Researcher: A tryptophan sits just ahead of the active-site cysteines in our target, a thioredoxin from Bacteroidota. The binder is an antibody Fv.

The target sequence is: MALEITDANFEELVLKSDKPVLIDFWAEWCGPCRMVGPVVEELAKEYDGKAVIGKVNVDLNSGISAKYGIRNIPTLLYFKNGEVVDKQVGVVPKSALAAKLDAQM

The starting design is: VH: QVQLVQSGAEVKKPGASVKVSCKAFGYSVTKSYMHWVRQAPGQGLEWVGWINFYSDGTRYAQKFQGRVTMTRDTSISTAYMELSRLRSDDTAVYYCARGGPGPLVNVFDYWGQGTMVTVSS VL: DIQMTQSPSSVSASVGDRVTIACQASQSVYNLLNWYQQRPGKAPQLLIYKASTLQSGVPSRFSGSGSGTDFTLTINSLQPEDFATYYCQQEYSERLTFGGGTKLEIK

Predicted complex (target, then binder):
Amino acid sequence: MALEITDANFEELVLKSDKPVLIDFWAEWCGPCRMVGPVVEELAKEYDGKAVIGKVNVDLNSGISAKYGIRNIPTLLYFKNGEVVDKQVGVVPKSALAAKLDAQM
Amino acid sequence: QVQLVQSGAEVKKPGASVKVSCKAFGYSVTKSYMHWVRQAPGQGLEWVGWINFYSDGTRYAQKFQGRVTMTRDTSISTAYMELSRLRSDDTAVYYCARGGPGPLVNVFDYWGQGTMVTVSS
Amino acid sequence: DIQMTQSPSSVSASVGDRVTIACQASQSVYNLLNWYQQRPGKAPQLLIYKASTLQSGVPSRFSGSGSGTDFTLTINSLQPEDFATYYCQQEYSERLTFGGGTKLEIK
């Protein structure tokens, strides 16, 4: 399952991770986010132990959203070694998300 | 039982403002959304916007941007909609409607009784 | 904004009839489409959400179908209490919109 990432746990679970990280930025009011969420959960199962897959609710965690300039949702950020290495905005197929994640392995 | 109770009917002149209230009963509003929807006499439904009780965030339909302000007071479970610079074509019944829980926030599962706002010279 | 077009604007039918009401979106809304029933002089009531899921307490003679841009509401075996106006509403975009409504009248 995708991890719940918050302003409180972001540094430990994302920035200090020794694995690639994929973070889905979303909100309850965001229709397109509802299309991406299930795909992110599938990836979380498939990449268990290989990558950290998490979700940030932007309505509850404004600190992370502000830090990375999240202006449109859904936005997916890819992290490696504590730095953003790739980005996907909007609804895309699972294969596109997976390809970017595989590139960071 | 969920219930939304709105303030009473209003009669206004063009150029004035109106503020309609919607008090929620039977659930915690703290993580919920309240929508406002209007209906001119003999016409269809028109979404005005929403307010998010926990973040105080709002979203408005394009045609109301700059004329509508939505606020809330969580301590009394009440949402407000204020519409300014009223015109005769703002005459309508204004409904509040609750967004459902979690993924259903844009699904209007309970509605207030409506507040008639009449704008006439 | 996403425009929602309902057809027909009105329909006359008899008790016991099967009635189908259409709703078309100007772009894909996936399954994020809801239906409301409004009886004369009353507030609207939620009927169907996410295109095909019946709200609790809604009779099984109501059904919804479709995805993308084309949606239908079907009433099997029309009852006297079903004479009302029906509205579709998309929830995909950040600005929500309703269809123009379909008035169902008794023949």
């Amino acid at each position: 399952m995708a991890l719940e990432i918050t302003d409180a746990n972001f540094e430990e679970l994302v920035l200090k991770s020794d694995k690639p990280v994929l973070i889905d930025f979303w909100a309850e009011w965001c229709g397109p986010c509802r299309m991406v969420g299930p795909v992110v959960e599938e990836l979380a199962k498939e990449y268990d132990g290989k990558a950290v897959i998490g979700k940030v609710n932007v309505d509850l965690n404004s600190g992370i959203s502000a830090k990375y300039g999240i202006r449109n949702i859904p936005t997916l950020l890819y992290f490696k070694n504590g730095e953003v290495v790739d980005k996907q905005v909007g609804v895309v197929p699972k294969s596109a998300l997976a390809a970017k994640l595989d590139a960071q392995m | 039982q969920v219930q939304l109770v709105q303030s009473g009917a209003e009669v206004k002149k063009p150029g004035a403002s109106v503020k309609v209230s919607c008090k929620a009963f039977g659930y915690s509003v703290t993580k919920s959304y309240m929508h406002w929807v209007r209906q001119a006499p003999g016409q269809g439904l028109e979404w005005v916007g929403w307010i998010n009780f926990y973040s105080d965030g709002t979203r408005y339909a394009q045609k109301f941007q700059g004329r509508v302000t939505m606020t809330r007071d969580t301590s009394i479970s009440t949402a407000y909609m204020e519409l300014s610079r009223l015109r005769s074509d703002d005459t309508a019944v204004y409904y509040c409607a609750r967004g459902g829980p979690g993924p259903l926030v844009n699904v209007f599962d309970y509605w207030g009784q409506g507040t008639m706002v009449t704008v006439s010279s | 904004d996403i425009q929602m077009t309902q057809s027909p604007s009105s329909v006359s039918a008899s008790v016991g009839d099967r009635v189908t009401i259409a709703c078309q979106a100007s772009q894909s809304v996936y399954n994020l489409l809801n239906w409301y029933q409004q009886r004369p002089g009353k507030a609207p009531q939620l009927l169907i959400y996410k295109a095909s899921t019946l709200q609790s307490g809604v009779p099984s003679r109501f059904s919804g179908s479709g995805s993308g841009t084309d949606f239908t509401l079907t009433i099997n075996s029309l009852q006297p209490e079903d004479f009302a106006t029906y509205y579709c509403q998309q929830e995909y975009s950040e600005r929500l919109t309703f269809g123009g409504g379909t008035k169902l009248e008794i023949k």

How does the antibody meet that tryptophan?

Modeller: With each chain numbered sequentially, it is target Trp29. Heavy Tyr33, Trp50 and Arg59 gather around it, along with light Glu94. Other light-chain residues cover the target helix at Gly31, Pro32 and Met35, while the heavy chain also reaches target Glu28, Arg34, Asp59 and Leu60. All structures and outcomes here are computed, with no measured affinities behind them.

Researcher: The first trial is heavy V105L, in CDR-H3, where valine rests against target Glu28. How would you describe its impact on binding?

Modeller: Strongly negative, by prediction. The variant has no reliable placement on the target, so contacts cannot explain the drop. Leucine may be too large for the space.

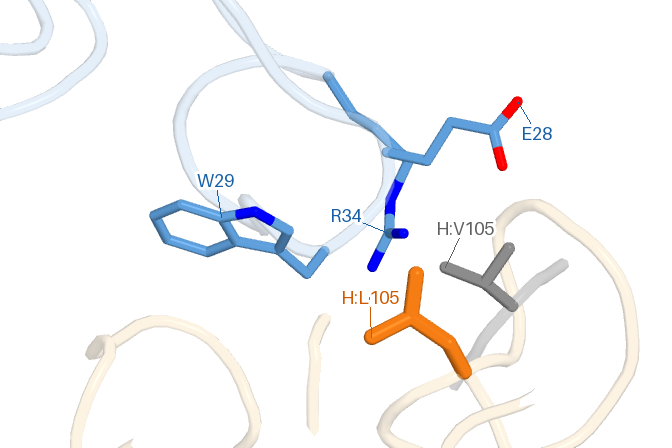
Heavy V105L, with the old side chain in gray, the new one in orange, and target Glu28, Trp29 and Arg34 in blue. The close-ups each come from a single predicted structure, whose polar contacts are dashed; the description keeps to bonds found in a majority of the models.

Researcher: Next door, heavy Asn106 hydrogen-bonds to the backbone of target Trp29. Is binding lost with N106L?

Modeller: No, it's predicted to improve, and this becomes the current lead. Leucine gives up the hydrogen bond and lies against Trp29. A well-fitted nonpolar contact is probably worth more here than the polar one.

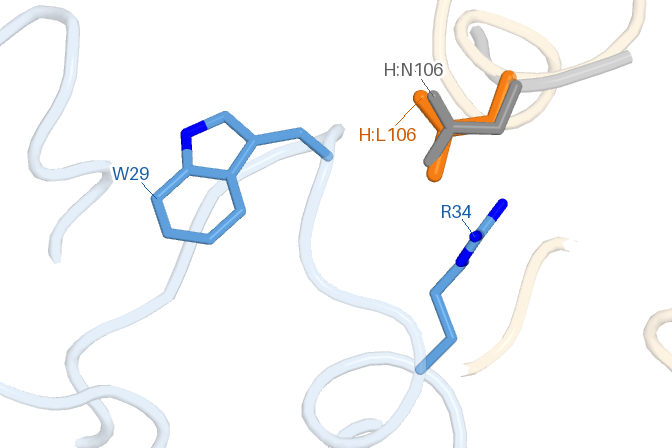
Heavy N106L beside target Trp29 and Arg34.

Researcher: Back at heavy Val105, against target Glu28, is V105I expected to enhance or reduce affinity?

Modeller: Expected to reduce it. Isoleucine touches both Glu28 and target Trp29, but the added contact brings no benefit. Its extra carbon may crowd the loop.

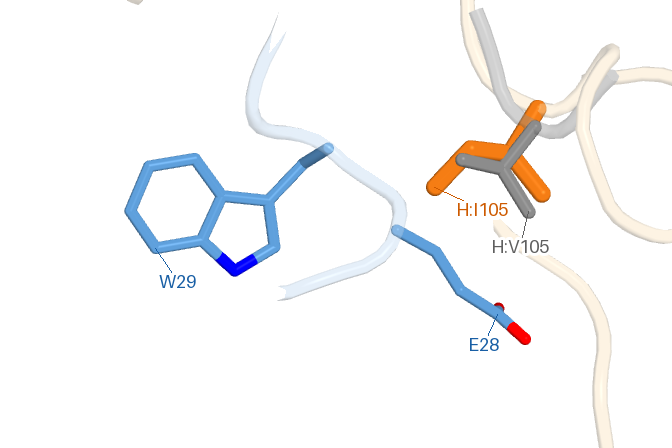
Heavy V105I beside target Glu28 and Trp29.

Researcher: Heavy Leu106 now leans on target Trp29. What is the impact of L106E?

Modeller: Very negative, the prediction says. No dependable complex emerges. Burying a charge beside the tryptophan would plausibly mean stripping away its water with little in return.

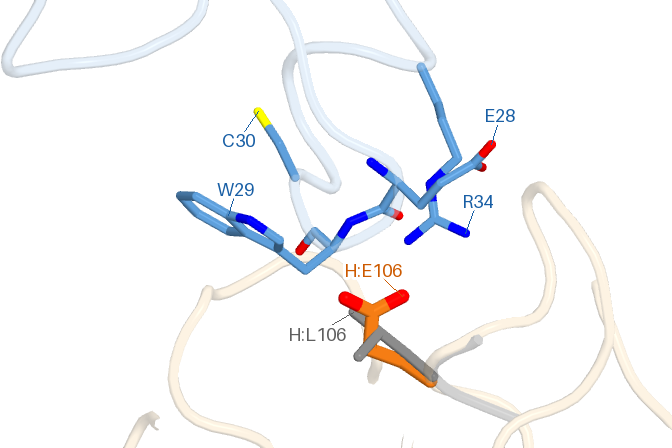
Heavy L106E, laid onto the earlier design's pose, with target Glu28, Trp29, Cys30 and Arg34.

Researcher: Is binding lost when heavy V105Y replaces the valine beside target Glu28?

Modeller: Yes, predicted binding declines steeply, and the antibody's position becomes uncertain. A rigid aromatic ring probably needs more room than this spot offers.

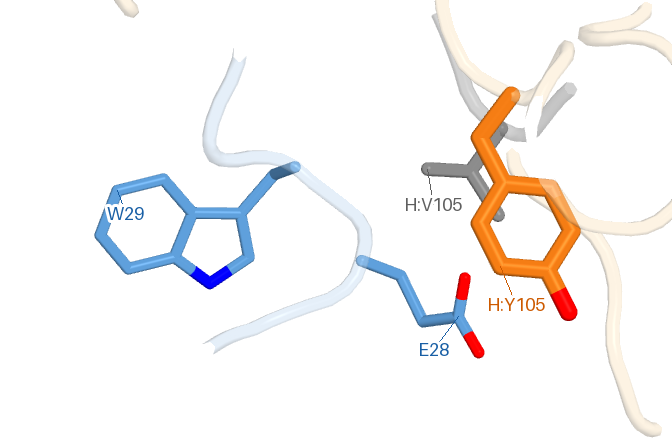
Heavy V105Y with target Glu28 and Trp29.

Researcher: In CDR-H2, heavy Ser55 only grazes target Asp59. Is S55T expected to be affinity-enhancing or affinity-reducing?

Modeller: Expected to be enhancing, so the current lead is now heavy S55T/N106L. Threonine makes fuller contact with Asp59, although heavy Tyr33 loses its hydrogen bond to that residue. The added methyl group may fill a small gap.

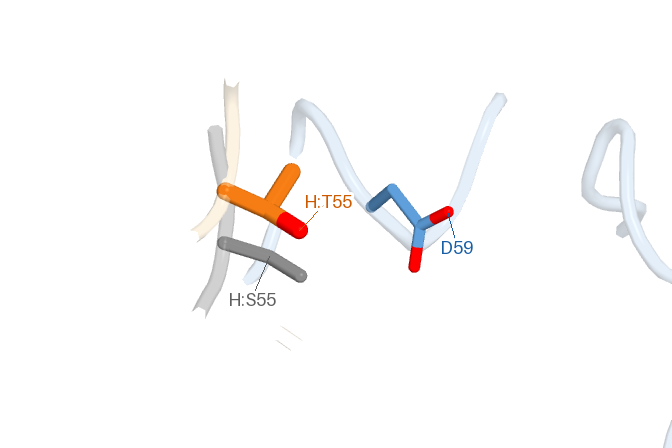
Heavy S55T beside target Asp59.

Researcher: Heavy Trp50, also in CDR-H2, sits against target Trp29. How would you describe the impact of W50M?

Modeller: Sharply negative in the prediction, with no convincing bound arrangement. Methionine is hydrophobic, but its flexible chain presumably cannot replace a broad, flat ring against Trp29.

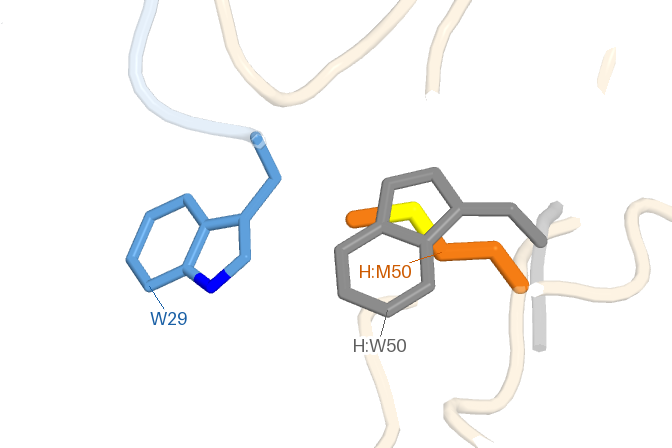
Heavy W50M beside target Trp29.

Researcher: Is binding lost with heavy W50V, at that same contact with target Trp29?

Modeller: Yes, computed binding falls a long way. Again there is no trustworthy structure to read. Valine is much smaller than tryptophan, and both replacements suggest that hydrophobicity alone is insufficient here.

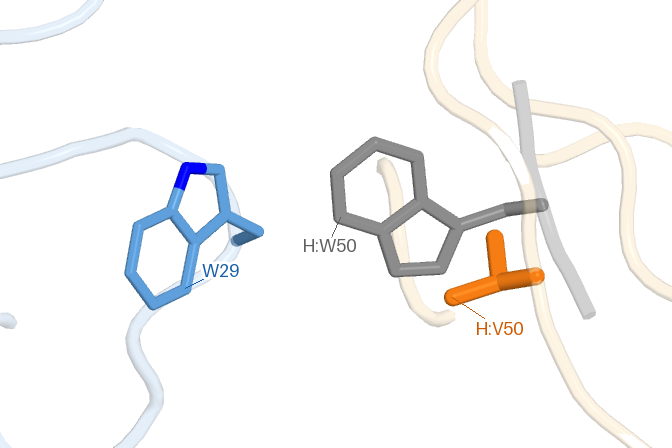
Heavy W50V beside target Trp29.

Researcher: In CDR-L3, light Tyr92 covers target Gly31 and Pro32. Should Y92P raise or lower affinity?

Modeller: It's expected to lower it greatly. Proline keeps the Pro32 contact but loses Gly31, while light Tyr30 picks up target Pro32 and Val91. Those gains apparently cannot make up for uncovering the start of the helix, and proline may also distort the loop.

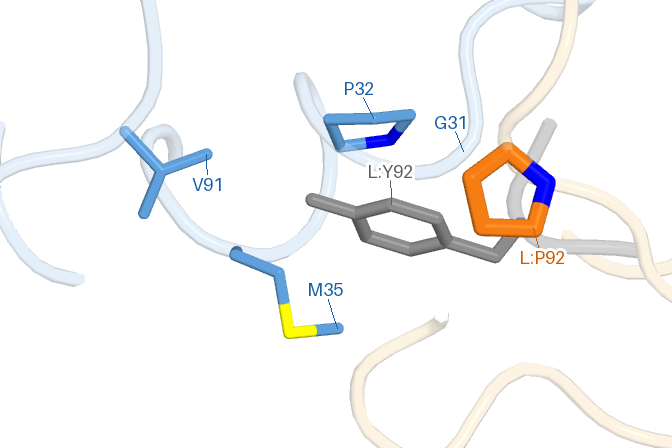
Light Y92P with target Gly31, Pro32, Met35 and Val91.

Researcher: Heavy Gly57, in CDR-H2, has no consistent contact with the target. What impact does G57L have?

Modeller: Positive, by prediction, and the mutation joins the current lead. Leucine reaches target Asp59, and heavy Tyr33 gains a hydrogen bond to target Glu28. The side chain probably fills space that glycine leaves empty, and the new bond may contribute too.

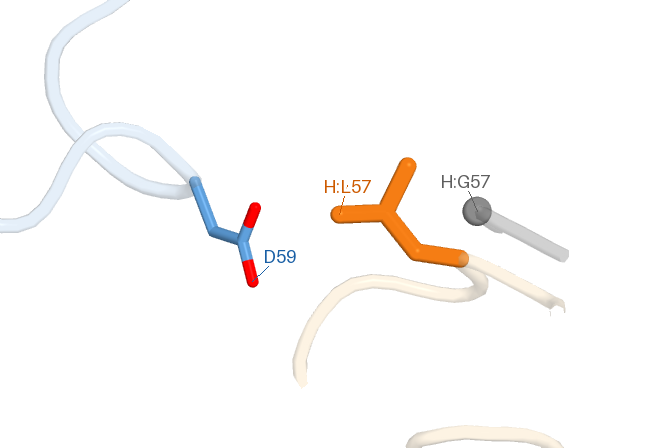
Heavy G57L beside target Asp59.

Researcher: Light Glu91, in CDR-L3, forms a salt bridge with target Arg34 in the current lead. Is binding lost with E91G?

Modeller: Yes, modelled binding declines. Glycine loses the bridge and merely brushes target Gly31. Heavy Pro103 now settles against Arg34, but that seems a poor substitute for an opposite charge.

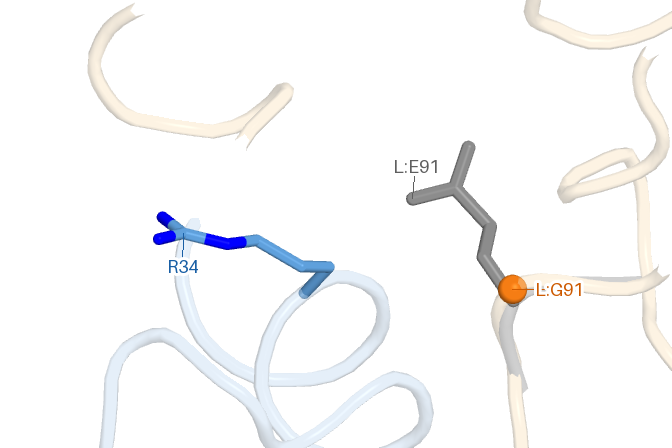
Light E91G beside target Arg34.

Researcher: Heavy L106I swaps the leucine on target Trp29 for its isomer. Is that enhancing or reducing?

Modeller: Expected to be strongly reducing. The complex is too uncertain to assign contacts. Isoleucine branches closer to the backbone, so I infer that leucine's shape matters as well as its nonpolar character.

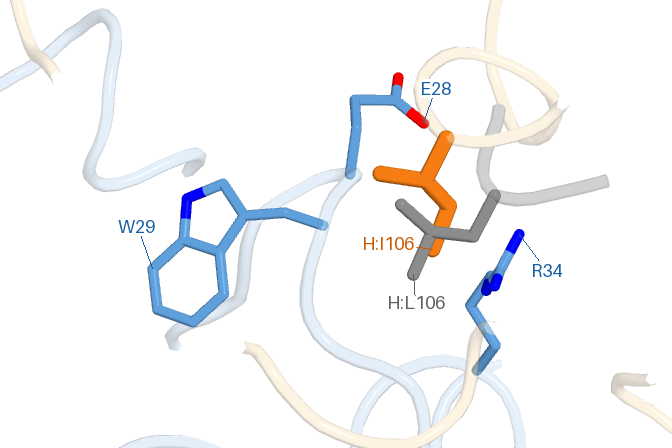
Heavy L106I with target Glu28, Trp29 and Arg34.

Researcher: Heavy Arg59, in CDR-H2, lies along target Trp29. How would you describe the impact of R59Q?

Modeller: Heavily negative, as computed, leaving no well-defined binding mode. Arginine can lay its flat, positively charged end over an aromatic ring. The shorter, neutral glutamine probably cannot supply that attraction.

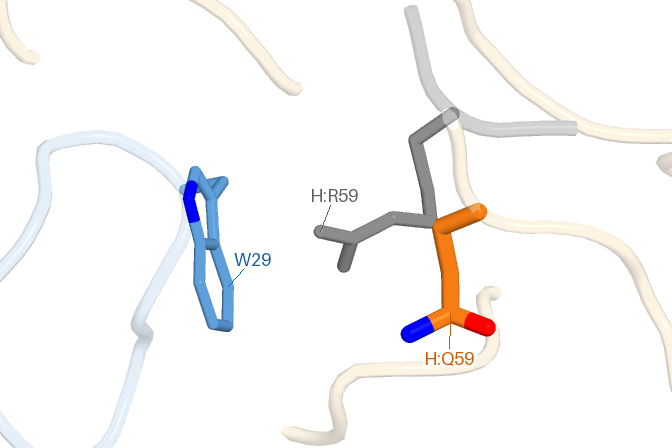
Heavy R59Q beside target Trp29.

Researcher: Light Tyr92 still covers target Gly31 and Pro32, and now shares a backbone-to-backbone hydrogen bond with Gly31. Is binding lost with Y92L?

Modeller: Yes, predicted binding drops sharply. Leucine retains only Pro32, and heavy Arg59 comes away from target Trp29. As with proline, losing the ring means losing Gly31, which suggests that tyrosine helps seat the antibody on the helix.

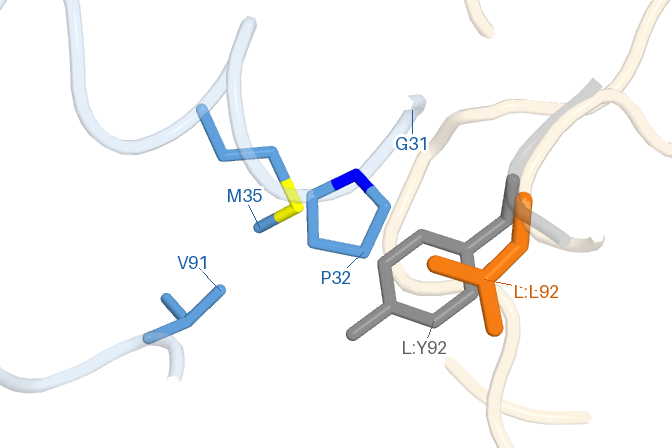
Light Y92L with target Gly31, Pro32, Met35 and Val91.

Researcher: Heavy Tyr54, in CDR-H2, touches target Leu60. Is Y54R expected to enhance or reduce affinity?

Modeller: Expected to do neither, so the current lead keeps tyrosine. Arginine also contacts Leu60, and its hydrocarbon stretch may serve about as well as the ring.

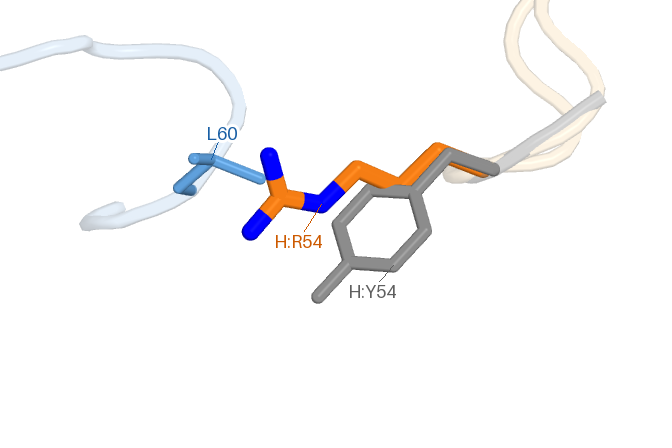
Heavy Y54R beside target Leu60.

Researcher: What is the impact of heavy V105R, where valine meets target Glu28?

Modeller: Negative, according to the prediction. Arginine keeps that contact and adds a salt bridge to Glu28. The cost of accommodating a long, charged side chain probably outweighs the pairing, consistent with the other large residues tried here.

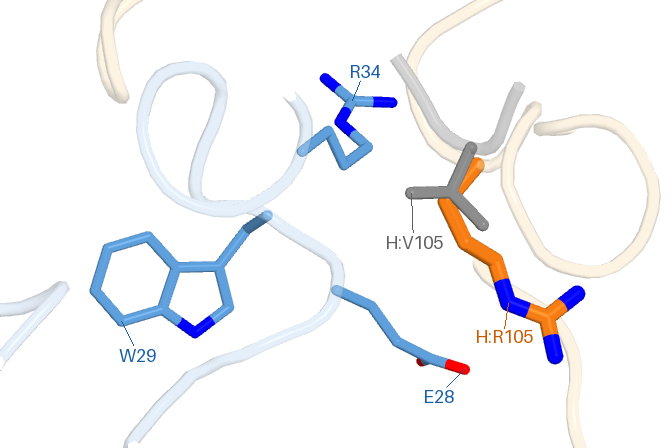
Heavy V105R with target Glu28, Trp29 and Arg34.

Researcher: Light E91D shortens the acid paired with target Arg34. Is binding lost?

Modeller: No, it's predicted to be preserved, and the current lead stays unchanged. Aspartate maintains the salt bridge and adds a backbone hydrogen bond with Arg34. Taken with the glycine trial, this suggests that charge matters more than exact length.

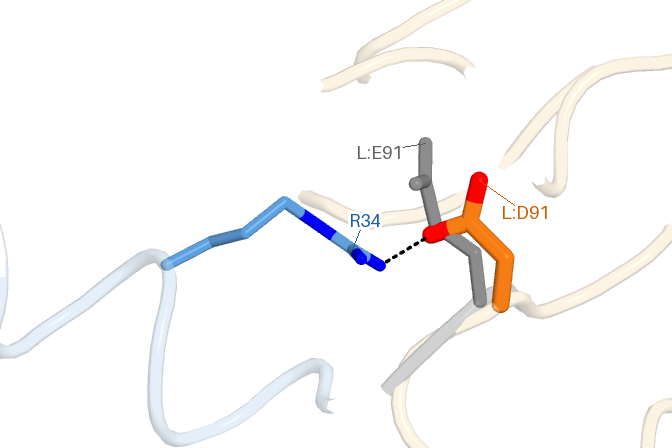
Light E91D beside target Arg34.

Researcher: Which variant ranks highest overall?

Modeller: Heavy S55T/G57L/N106L, with the light chain unchanged. Its predicted binding is far better than the starting design's, and its interface is modelled with confidence.

Its sequence is: VH: QVQLVQSGAEVKKPGASVKVSCKAFGYSVTKSYMHWVRQAPGQGLEWVGWINFYTDLTRYAQKFQGRVTMTRDTSISTAYMELSRLRSDDTAVYYCARGGPGPLVLVFDYWGQGTMVTVSS VL: DIQMTQSPSSVSASVGDRVTIACQASQSVYNLLNWYQQRPGKAPQLLIYKASTLQSGVPSRFSGSGSGTDFTLTINSLQPEDFATYYCQQEYSERLTFGGGTKLEIK

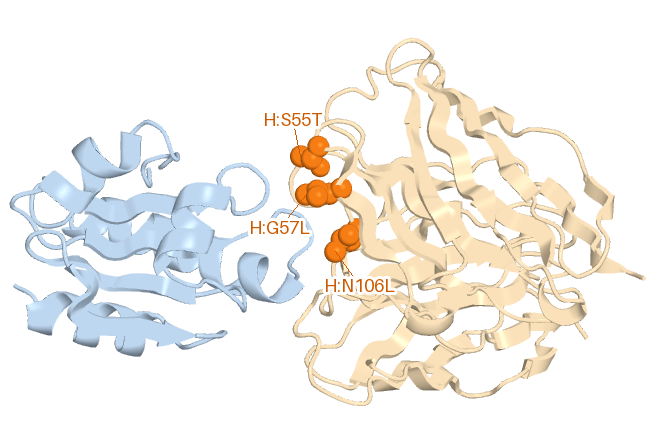
The whole final complex, with the target in pale blue, the binder in pale orange and the heavy S55T/G57L/N106L side chains as orange spheres.

Researcher: What does this target want from a binder?

Modeller: The predictions favor a closely fitted surround for target Trp29: tryptophan at heavy 50, arginine at heavy 59 and leucine at heavy 106. Along the helix, they favor tyrosine at light 92 over target Gly31 and Pro32, and either acid at light 91 opposite target Arg34.

Beside target Glu28, compact valine is the best residue tried at heavy 105. Near target Asp59, a little more bulk is preferred, with threonine at heavy 55 and leucine at heavy 57. Heavy 54 is more tolerant, accepting tyrosine or arginine against target Leu60.

The predictions argue against enlarging heavy 105, even to gain a salt bridge, and against glutamate or isoleucine at heavy 106. They also discourage trading the rings at heavy 50 and light 92 for aliphatic side chains, or removing the charged side chains at heavy 59 and light 91.